# Changes across a nanobody interface with a COG3650 family protein

The target is a COG3650 family protein from *Novosphingobium*, possibly one domain of it, and the binder is a nanobody, with both chains numbered sequentially.

Target sequence: MPGDAADHRPWNGITAQETVHFMGTEPFWNGTVGPRGLTYATPGDEKGETAPVTRFAGRGGVSFSGVLSDKPTTLVVTPGECSDGMSDARYPFIVTLRIGETTLKGCGWTDREPRSRTGG

Starting nanobody, the first parent sequence: QVQLQESGGGLVQPGGSLRLSCTASESILSIGLMGWYRQISGKERELVARIRLFIPLGDYSDSVKGRFTITRDNTKNTVYLQMNSLKRGDTAVYYCNAVRKKSGVKYEIWGQGTQVTVSS

Backbone model:
Amino acid sequence: MPGDAADHRPWNGITAQETVHFMGTEPFWNGTVGPRGLTYATPGDEKGETAPVTRFAGRGGVSFSGVLSDKPTTLVVTPGECSDGMSDARYPFIVTLRIGETTLKGCGWTDREPRSRTGG
Amino acid sequence: QVQLQESGGGLVQPGGSLRLSCTASESILSIGLMGWYRQISGKERELVARIRLFIPLGDYSDSVKGRFTITRDNTKNTVYLQMNSLKRGDTAVYYCNAVRKKSGVKYEIWGQGTQVTVSS
């Protein structure tokens, strides 16, 4: 029986209108991504750099592609329990940020899917 | 090894204000958590306020919310605790605390403490 199509619906855990907050601790970095672009910041550059991005929703998460500091940049957000390794906070998303040849791993959350807070 | 130096304690009347300072011997951009604990005589050390340097948000105990404010100055490697509307129950030794992460390992550092006395 030809003609059975797989369901290709994109993952909907984070809508196109939502802002994802993210951070990492090795090294320290943080930012946001959403309809107003991606902002990447560090404690030494708190205003950071902001770039427009194109959002792609896959089956297991979302990605955002753009350019930071003239380098190809991709942020990937997937569901999963994530720890910052410094506090007892838990985060609902795992993030991977690639800027050129540099890959940074961290955690993410949204207003609908916040961090859980136990002392942190 | 990071060392922490507190200052700003002293004697103050109820309703008064003090500002505590904690200066780190290294850049605080490499230190992920900094804050203040206090030990009221006869009690265990308790969190007062803490700031996460990888997400610049402060945490406060319920007993000090609205009266105390934690801030940082990265250029001076210093974290401040502004204490307003002081009460006799705020009398304690106040300790600066820092948590750093190096090669995946968490290290906790304490200052030597500074006395705050609220008395008329």
């Amino acid at each position: 029986m030809p003609g059975d199509a797989a369901d290709h619906r994109p993952w909907n855990g984070i809508t196109a209108q939502e802002t994802v907050h993210f951070m990492g601790t090795e090294p320290f970095w943080n930012g946001t991504v959403g309809p107003r672009g991606l902002t990447y910041a560090t404690p030494g550059d708190e205003k950071g750099e902001t770039a427009p991005v194109t959002r792609f929703a896959g089956r297991g998460g979302v990605s955002f592609s753009g350019v930071l500091s003239d380098k190809p940049t991709t942020l990937v957000v997937t569901p999963g329990e994530c720890s910052d390794g410094m506090s007892d906070a838990r985060y609902p998303f795992i993030v991977t940020l690639r800027i050129g040849e540099t890959t940074l791993k961290g955690c993410g959350w949204t207003d609908r899917e916040p961090r859980s807070r136990t002392g942190g | 090894q990071v060392q922490l130096q507190e200052s700003g304690g002293g004697l103050v009347q109820p309703g008064g204000s003090l500002r505590l300072s904690c200066t780190a011997s290294e850049s605080i951009l490499s230190i992920g958590l900094m804050g203040w604990y206090r030990q009221i005589s006869g009690k265990e050390r308790e969190l007062v306020a803490r700031i996460r340097l990888f997400i610049p948000l402060g945490d406060y105990s319920d007993s000090v919310k609205g009266r105390f404010t934690i801030t940082r100055d990265n250029t001076k490697n210093t974290v401040y605790l502004q204490m307003n509307s002081l009460k006799r129950g705020d009398t304690a030794v106040y300790y600066c605390n820092a948590v750093r992460k190096k090669s995946g390992v968490k290290y906790e550092i304490w200052g030597q403490g500074t006395q705050v006395t609220v008395s008329s």

The structures were computed, and everything said here about binding is likewise a model's presumably reasonable guess, not a measurement.

## CDR3 and CDR2 around M86

Trial 1 made the change K101L in CDR3. Predicted binding was essentially unchanged, and the parent sequence stayed as it was. In the parent, K101 hydrogen-bonded to the target's T25 and to the backbone of D84, and lay against E26, G85 and M86. L101 kept only the contacts with E26 and M86. Leucine cannot form side-chain hydrogen bonds, but its greasy side chain suits M86, which may have balanced the loss.

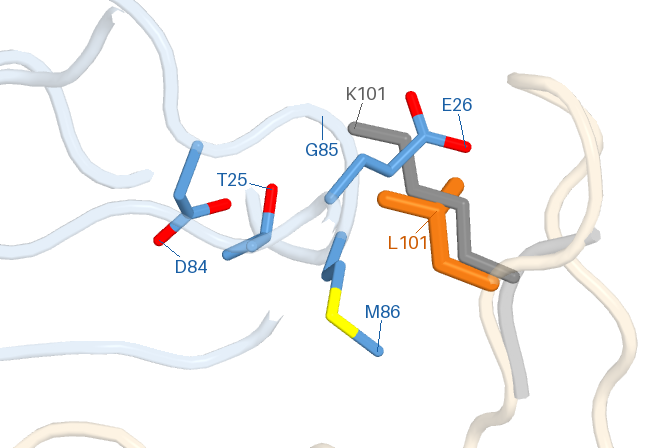
K101L in the nanobody's CDR3, with the old side chain in gray, the new one in orange and target residues T25, E26, D84, G85 and M86 in blue. Throughout, dashed lines are the polar contacts of just the one model drawn; only those that persist from model to model count as bonds in the text.

Trial 2 combined R52H and F54E, both in CDR2. The pair was far less likely to bind, by the model, and was dropped. R52 had sat close to the target's R115, a pairing of like charges, while F54 had nestled among M23, T25, F28, D84 and M86. The variant's placement was too uncertain for its new contacts to be read. A likely reason is that glutamate put a negative charge where an aromatic ring had met mostly nonpolar side chains, with acidic D84 nearby. The trial cannot separate the two changes.

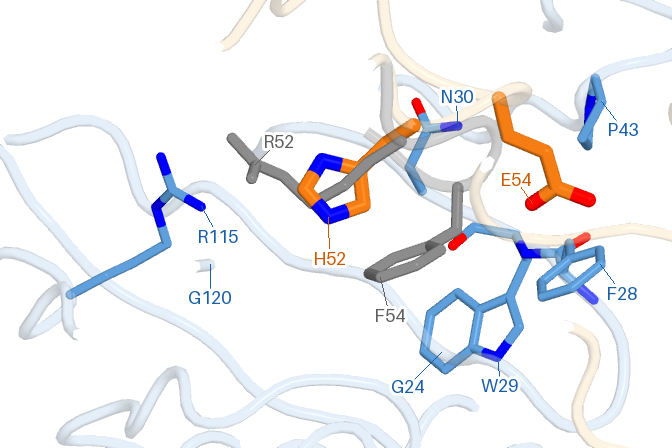
R52H and F54E, laid onto the earlier design's pose, near target residues F28, W29, P43 and R115.

Trial 3 made the change K106I in CDR3. By the score it was neither superior nor inferior to the parent sequence, which was kept. K106 had rested against M86 of the target, and I106 did the same. Lysine's long carbon chain had probably already supplied the nonpolar contact that isoleucine offers.

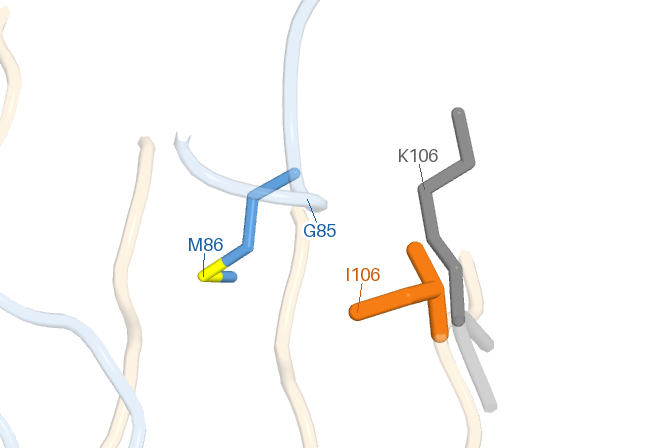
K106I in CDR3, beside target residues G85 and M86.

Trial 4 made the change I31K in CDR1. The variant ranked worse, so the parent sequence stood. I31 had only grazed the target's F28, and the modelled position of K31 was not dependable enough to describe. Lysine's charge may be a poorer neighbor for an aromatic ring than isoleucine's nonpolar side chain, though so light a contact explains little.

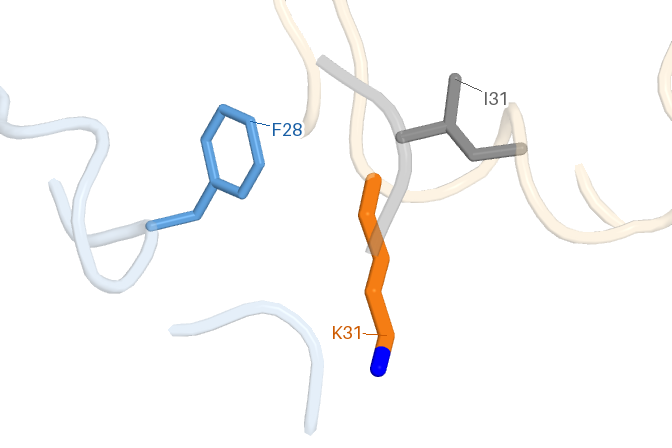
I31K in CDR1, near target residue F28.

Trial 5 made the change G104Y in CDR3. It left the modelled interaction about as strong as before, and it was not carried forward. The backbone of G104 had hydrogen-bonded to the target's E26; Y104 held no lasting contact with the target. That one hydrogen bond therefore seems to have mattered little in this design, and the tyrosine ring found nothing to add.

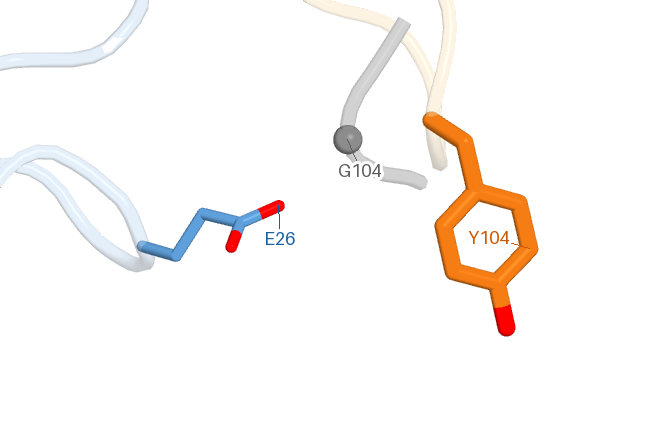
G104Y in CDR3, near target residue E26.

## The CDR2 tip against M23 to N30

Trial 6 combined F54W in CDR2 with K101L in CDR3. Together they were far superior by the score, and both entered the parent sequence. W54 kept F54's contacts with M23, T25, F28 and M86, gave up D84, and added W29. Its side chain also hydrogen-bonded to the backbone of G24 and W29. L101 touched E26 and M86, as in trial 1. Nearby, I55 exchanged W109 for N30, and L57 gained W109 and R115.

Because K101L alone had made almost no difference, the gain probably depended on F54W, by itself or in combination with L101. Tryptophan offers a larger aromatic surface than phenylalanine, and a ring nitrogen that can hydrogen-bond.

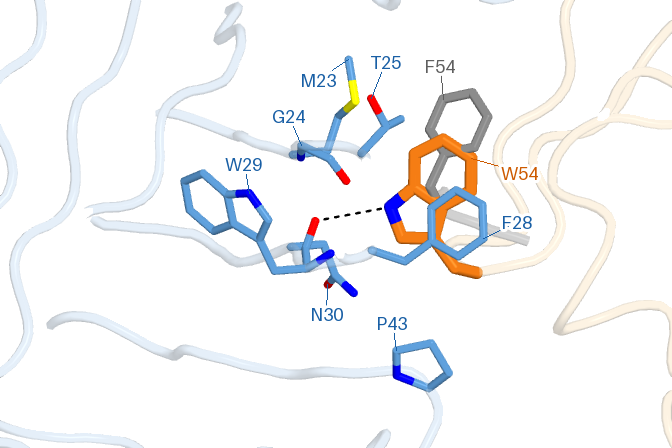
F54W in CDR2, among target residues M23, G24, T25, F28, W29 and N30.

Trial 7 made the change K102R in CDR3. Predicted binding was greatly reduced, and the change was rejected. K102 had just brushed E26, and R102 made no lasting contact. The larger differences lay elsewhere: R50 lost its salt bridge with D88, R52 lost its own with D84, and L33 came away from M86. L53 moved against F28 and P43, and W54 gained a hydrogen bond to D84. Lysine and arginine carry the same charge, so the contacts do not show why this swap should have disturbed so much.

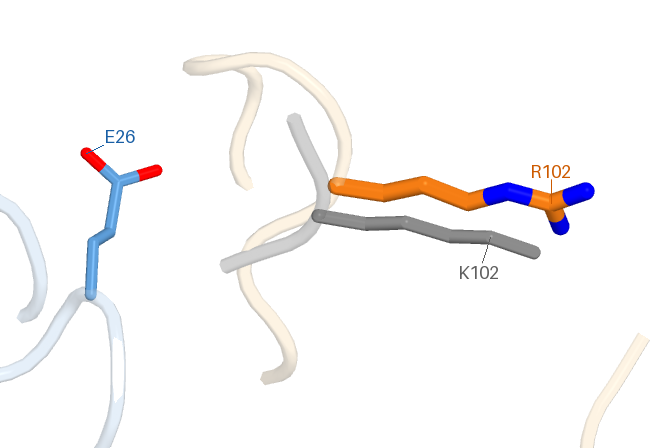
K102R in CDR3, near target residue E26.

Trial 8 combined R52P and I55V in CDR2. The modelled interaction became much weaker, and neither change was kept. In this parent, R52 formed a salt bridge with D84 and a hydrogen bond to Y91, despite lying near the like-charged R115. P52 made no lasting contact. V55 still touched M23 but met W109 in place of N30, and W54 lost its hydrogen bonds to the backbone of G24 and W29. Proline has neither charge nor a hydrogen-bonding side chain, which fits the loss at position 52, but the share due to I55V cannot be told.

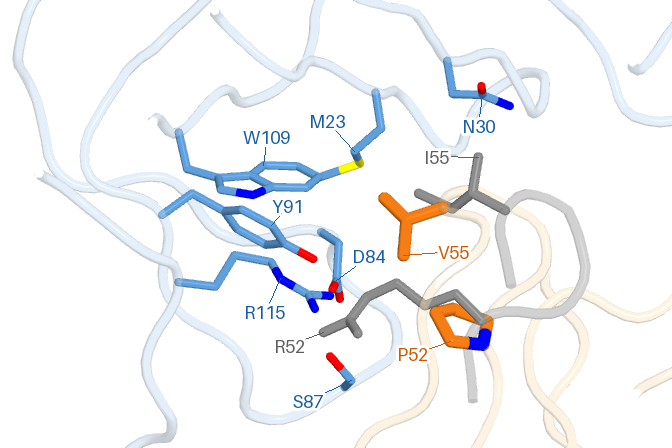
R52P and I55V in CDR2, with target residues M23, N30, D84, Y91, W109 and R115.

Trial 9 made the change I55F in CDR2. It ranked far worse, and I55 was retained. I55 had lain against M23 and N30; F55 kept M23 but swapped N30 for W109. At the same time R52 lost both its salt bridge with D84 and its hydrogen bond to Y91. The phenylalanine ring was probably too bulky for this spot, displacing its neighbors.

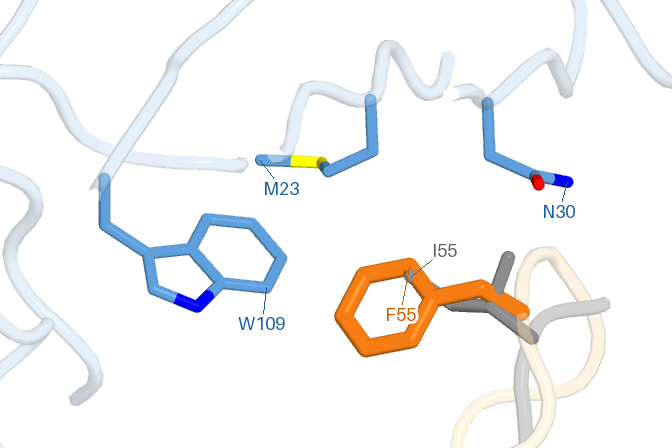
I55F in CDR2, near target residues M23, N30 and W109.

## The polar side, from D84 to R115

Trial 10 made the change R52Y in CDR2. The variant was more likely to bind, by the model, and became the parent sequence. R52's salt bridge with D84 and hydrogen bond to Y91 disappeared. Y52 instead hydrogen-bonded to S87 and R115 and lay against R115. Elsewhere, G58 lost a backbone hydrogen bond to R115, and the framework residues R72 and N74 let go of E46. Tyrosine probably helped by replacing a like-charge encounter at R115 with a hydrogen bond and aromatic contact.

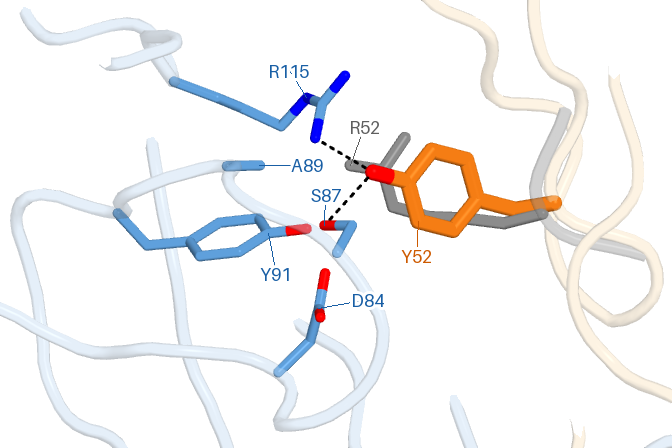
R52Y in CDR2, among target residues D84, S87, Y91 and R115.

Trial 11 made the change L53S in CDR2. Predicted binding improved, and S53 was carried forward. L53 had made no lasting contact with the target, and S53 only skimmed F28. The clearer differences were at Y52, which gained contact with D84 and hydrogen bonds to D84 and Y91, while losing its packing against R115. A small polar residue may simply suit this exposed position better than an idle leucine.

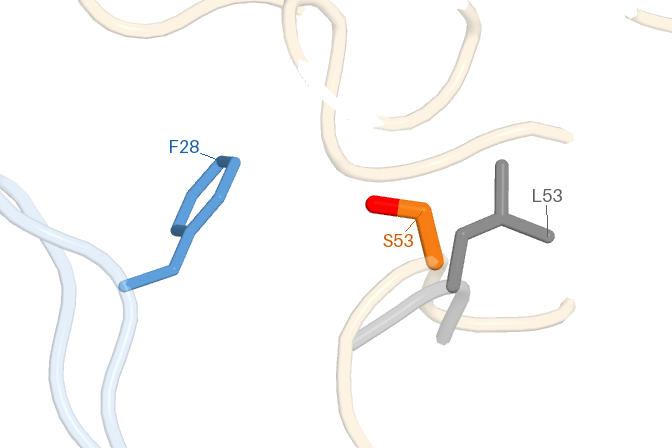
L53S in CDR2, near target residue F28.

## CDR1 and its neighbors over F28 and M86

Trial 12 combined S53G in CDR2 with L101W in CDR3. The pair was inferior by the score, and the parent sequence was kept. G53 lost S53's slight touch on F28. L101 had lain against T25, E26 and M86; W101 gave up E26 but reached F28 and G85. The contacts do not explain the decline, and the two changes were not tested apart.

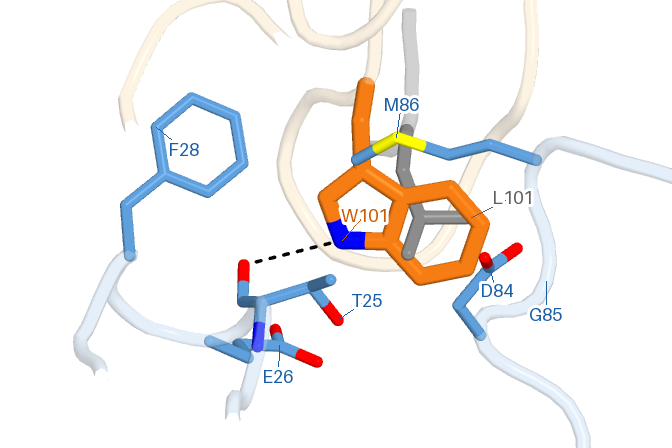
L101W in CDR3, among target residues T25, E26, F28, G85 and M86.

Trial 13 made the change G32P in CDR1. It was less likely to bind, by the model, and was set aside. G32 had come only lightly near F28 and M86, while P32 pressed against both. Yet L33 lost S87, and Y52 lost its packing against M23 and D84. The added bulk probably cost more among the neighbors than it earned directly.

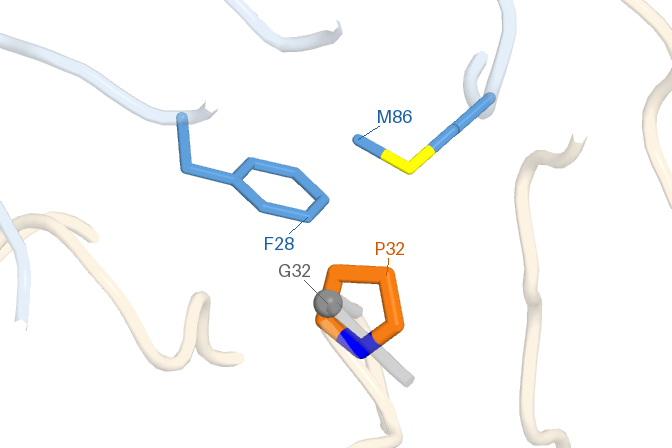
G32P in CDR1, near target residues F28 and M86.

Trial 14 combined L33S in CDR1 with Y52F in CDR2. Predicted binding was greatly reduced, and the parent sequence remained. L33 had lain against M86 and S87; S33 hardly reached M86. Y52 had touched M23 and D84 and hydrogen-bonded to D84, S87, Y91 and R115, whereas F52 kept only packing against S87. Phenylalanine lacks tyrosine's hydroxyl, and serine is smaller and more polar than leucine, so either change could have contributed.

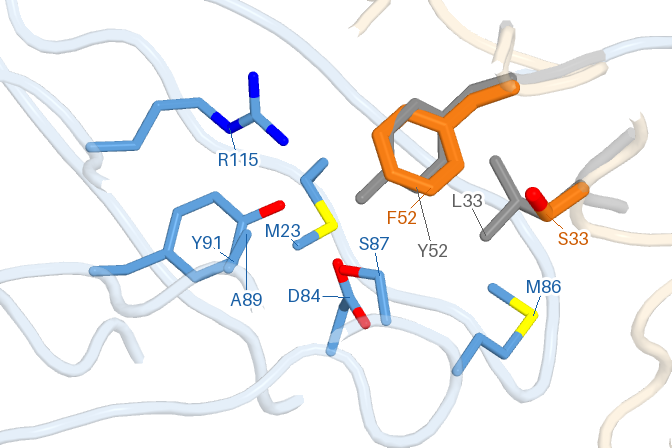
L33S and Y52F, with target residues M23, D84, M86, S87, Y91 and R115.

Trial 15 made the change I55V in CDR2. The variant ranked worse, and I55 stayed. Both side chains met the same target residues, M23 and N30, so the listed contacts do not account for the drop. Valine is slightly smaller, and may have filled the space less well.

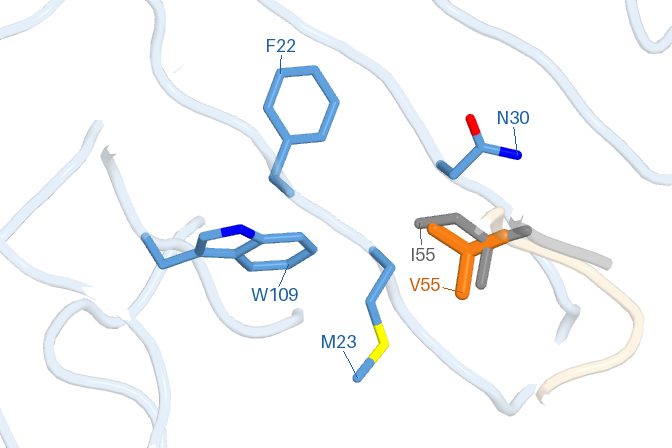
I55V in CDR2, near target residues M23, N30 and W109.

Trial 16 made the change G32L in CDR1. The modelled interaction was much weaker, and G32 was retained. L32 lay against F28 and M86, as P32 had. However, L33 lost S87, Y52 lost its hydrogen bond to R115, and W54 lost one to the backbone of G24. As with proline, extra bulk probably crowded the surrounding contacts.

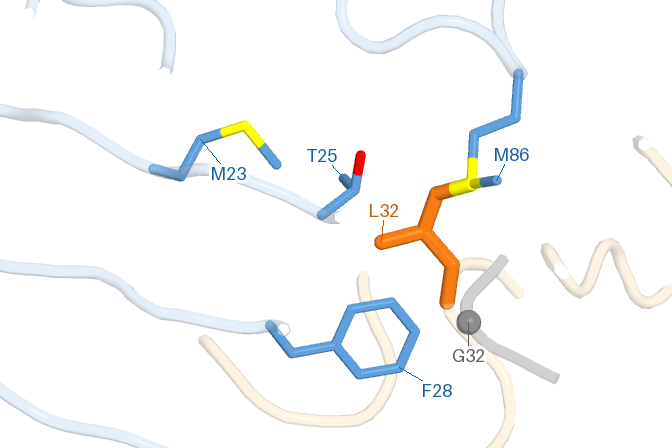
G32L in CDR1, among target residues M23, T25, F28 and M86.

## The whole interface

The best-ranked sequence was the parent left standing after trial 16. It carried R52Y, L53S, F54W and K101L, and its predicted binding was far better than that of the starting nanobody.

Final nanobody: QVQLQESGGGLVQPGGSLRLSCTASESILSIGLMGWYRQISGKERELVARIYSWIPLGDYSDSVKGRFTITRDNTKNTVYLQMNSLKRGDTAVYYCNAVRLKSGVKYEIWGQGTQVTVSS

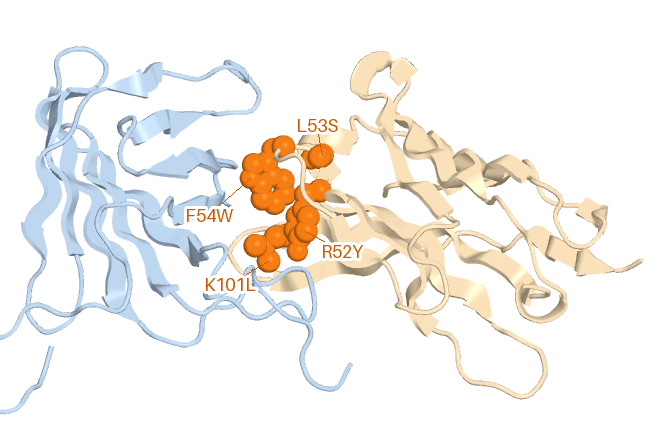
The whole final complex, with the target in pale blue, the nanobody in pale orange and the side chains of R52Y, L53S, F54W and K101L as orange spheres.

## What this target wants from a binder

The predictions favor a CDR2-centered interface. Position 54 wants a large aromatic side chain, best as tryptophan, against M23, T25, F28, W29 and M86. Position 52 favors tyrosine, which can both pack and hydrogen-bond around D84, S87, Y91 and R115. Position 55 wants isoleucine: valine and phenylalanine both ranked worse alone. Position 53 favored serine over leucine.

In CDR1, glycine at 32 leaves room that proline and leucine did not. Leucine at 33 appears useful against M86 and S87, though it was tested only alongside Y52F. In CDR3, position 101 accepted lysine or leucine in the starting design, and K102 is best left alone, for reasons the contacts do not reveal. Positions 104 and 106 looked tolerant, but only in the starting design.

The final model also shows salt bridges from R50 to D88 and from D59 to R115, which no trial changed directly. The predictions advise against added bulk at 32, a lysine at 31 and, less certainly because the changes were paired, an acidic residue at 54. More contact is not a reliable guide: P32 and L32 both touched more of the target and ranked worse.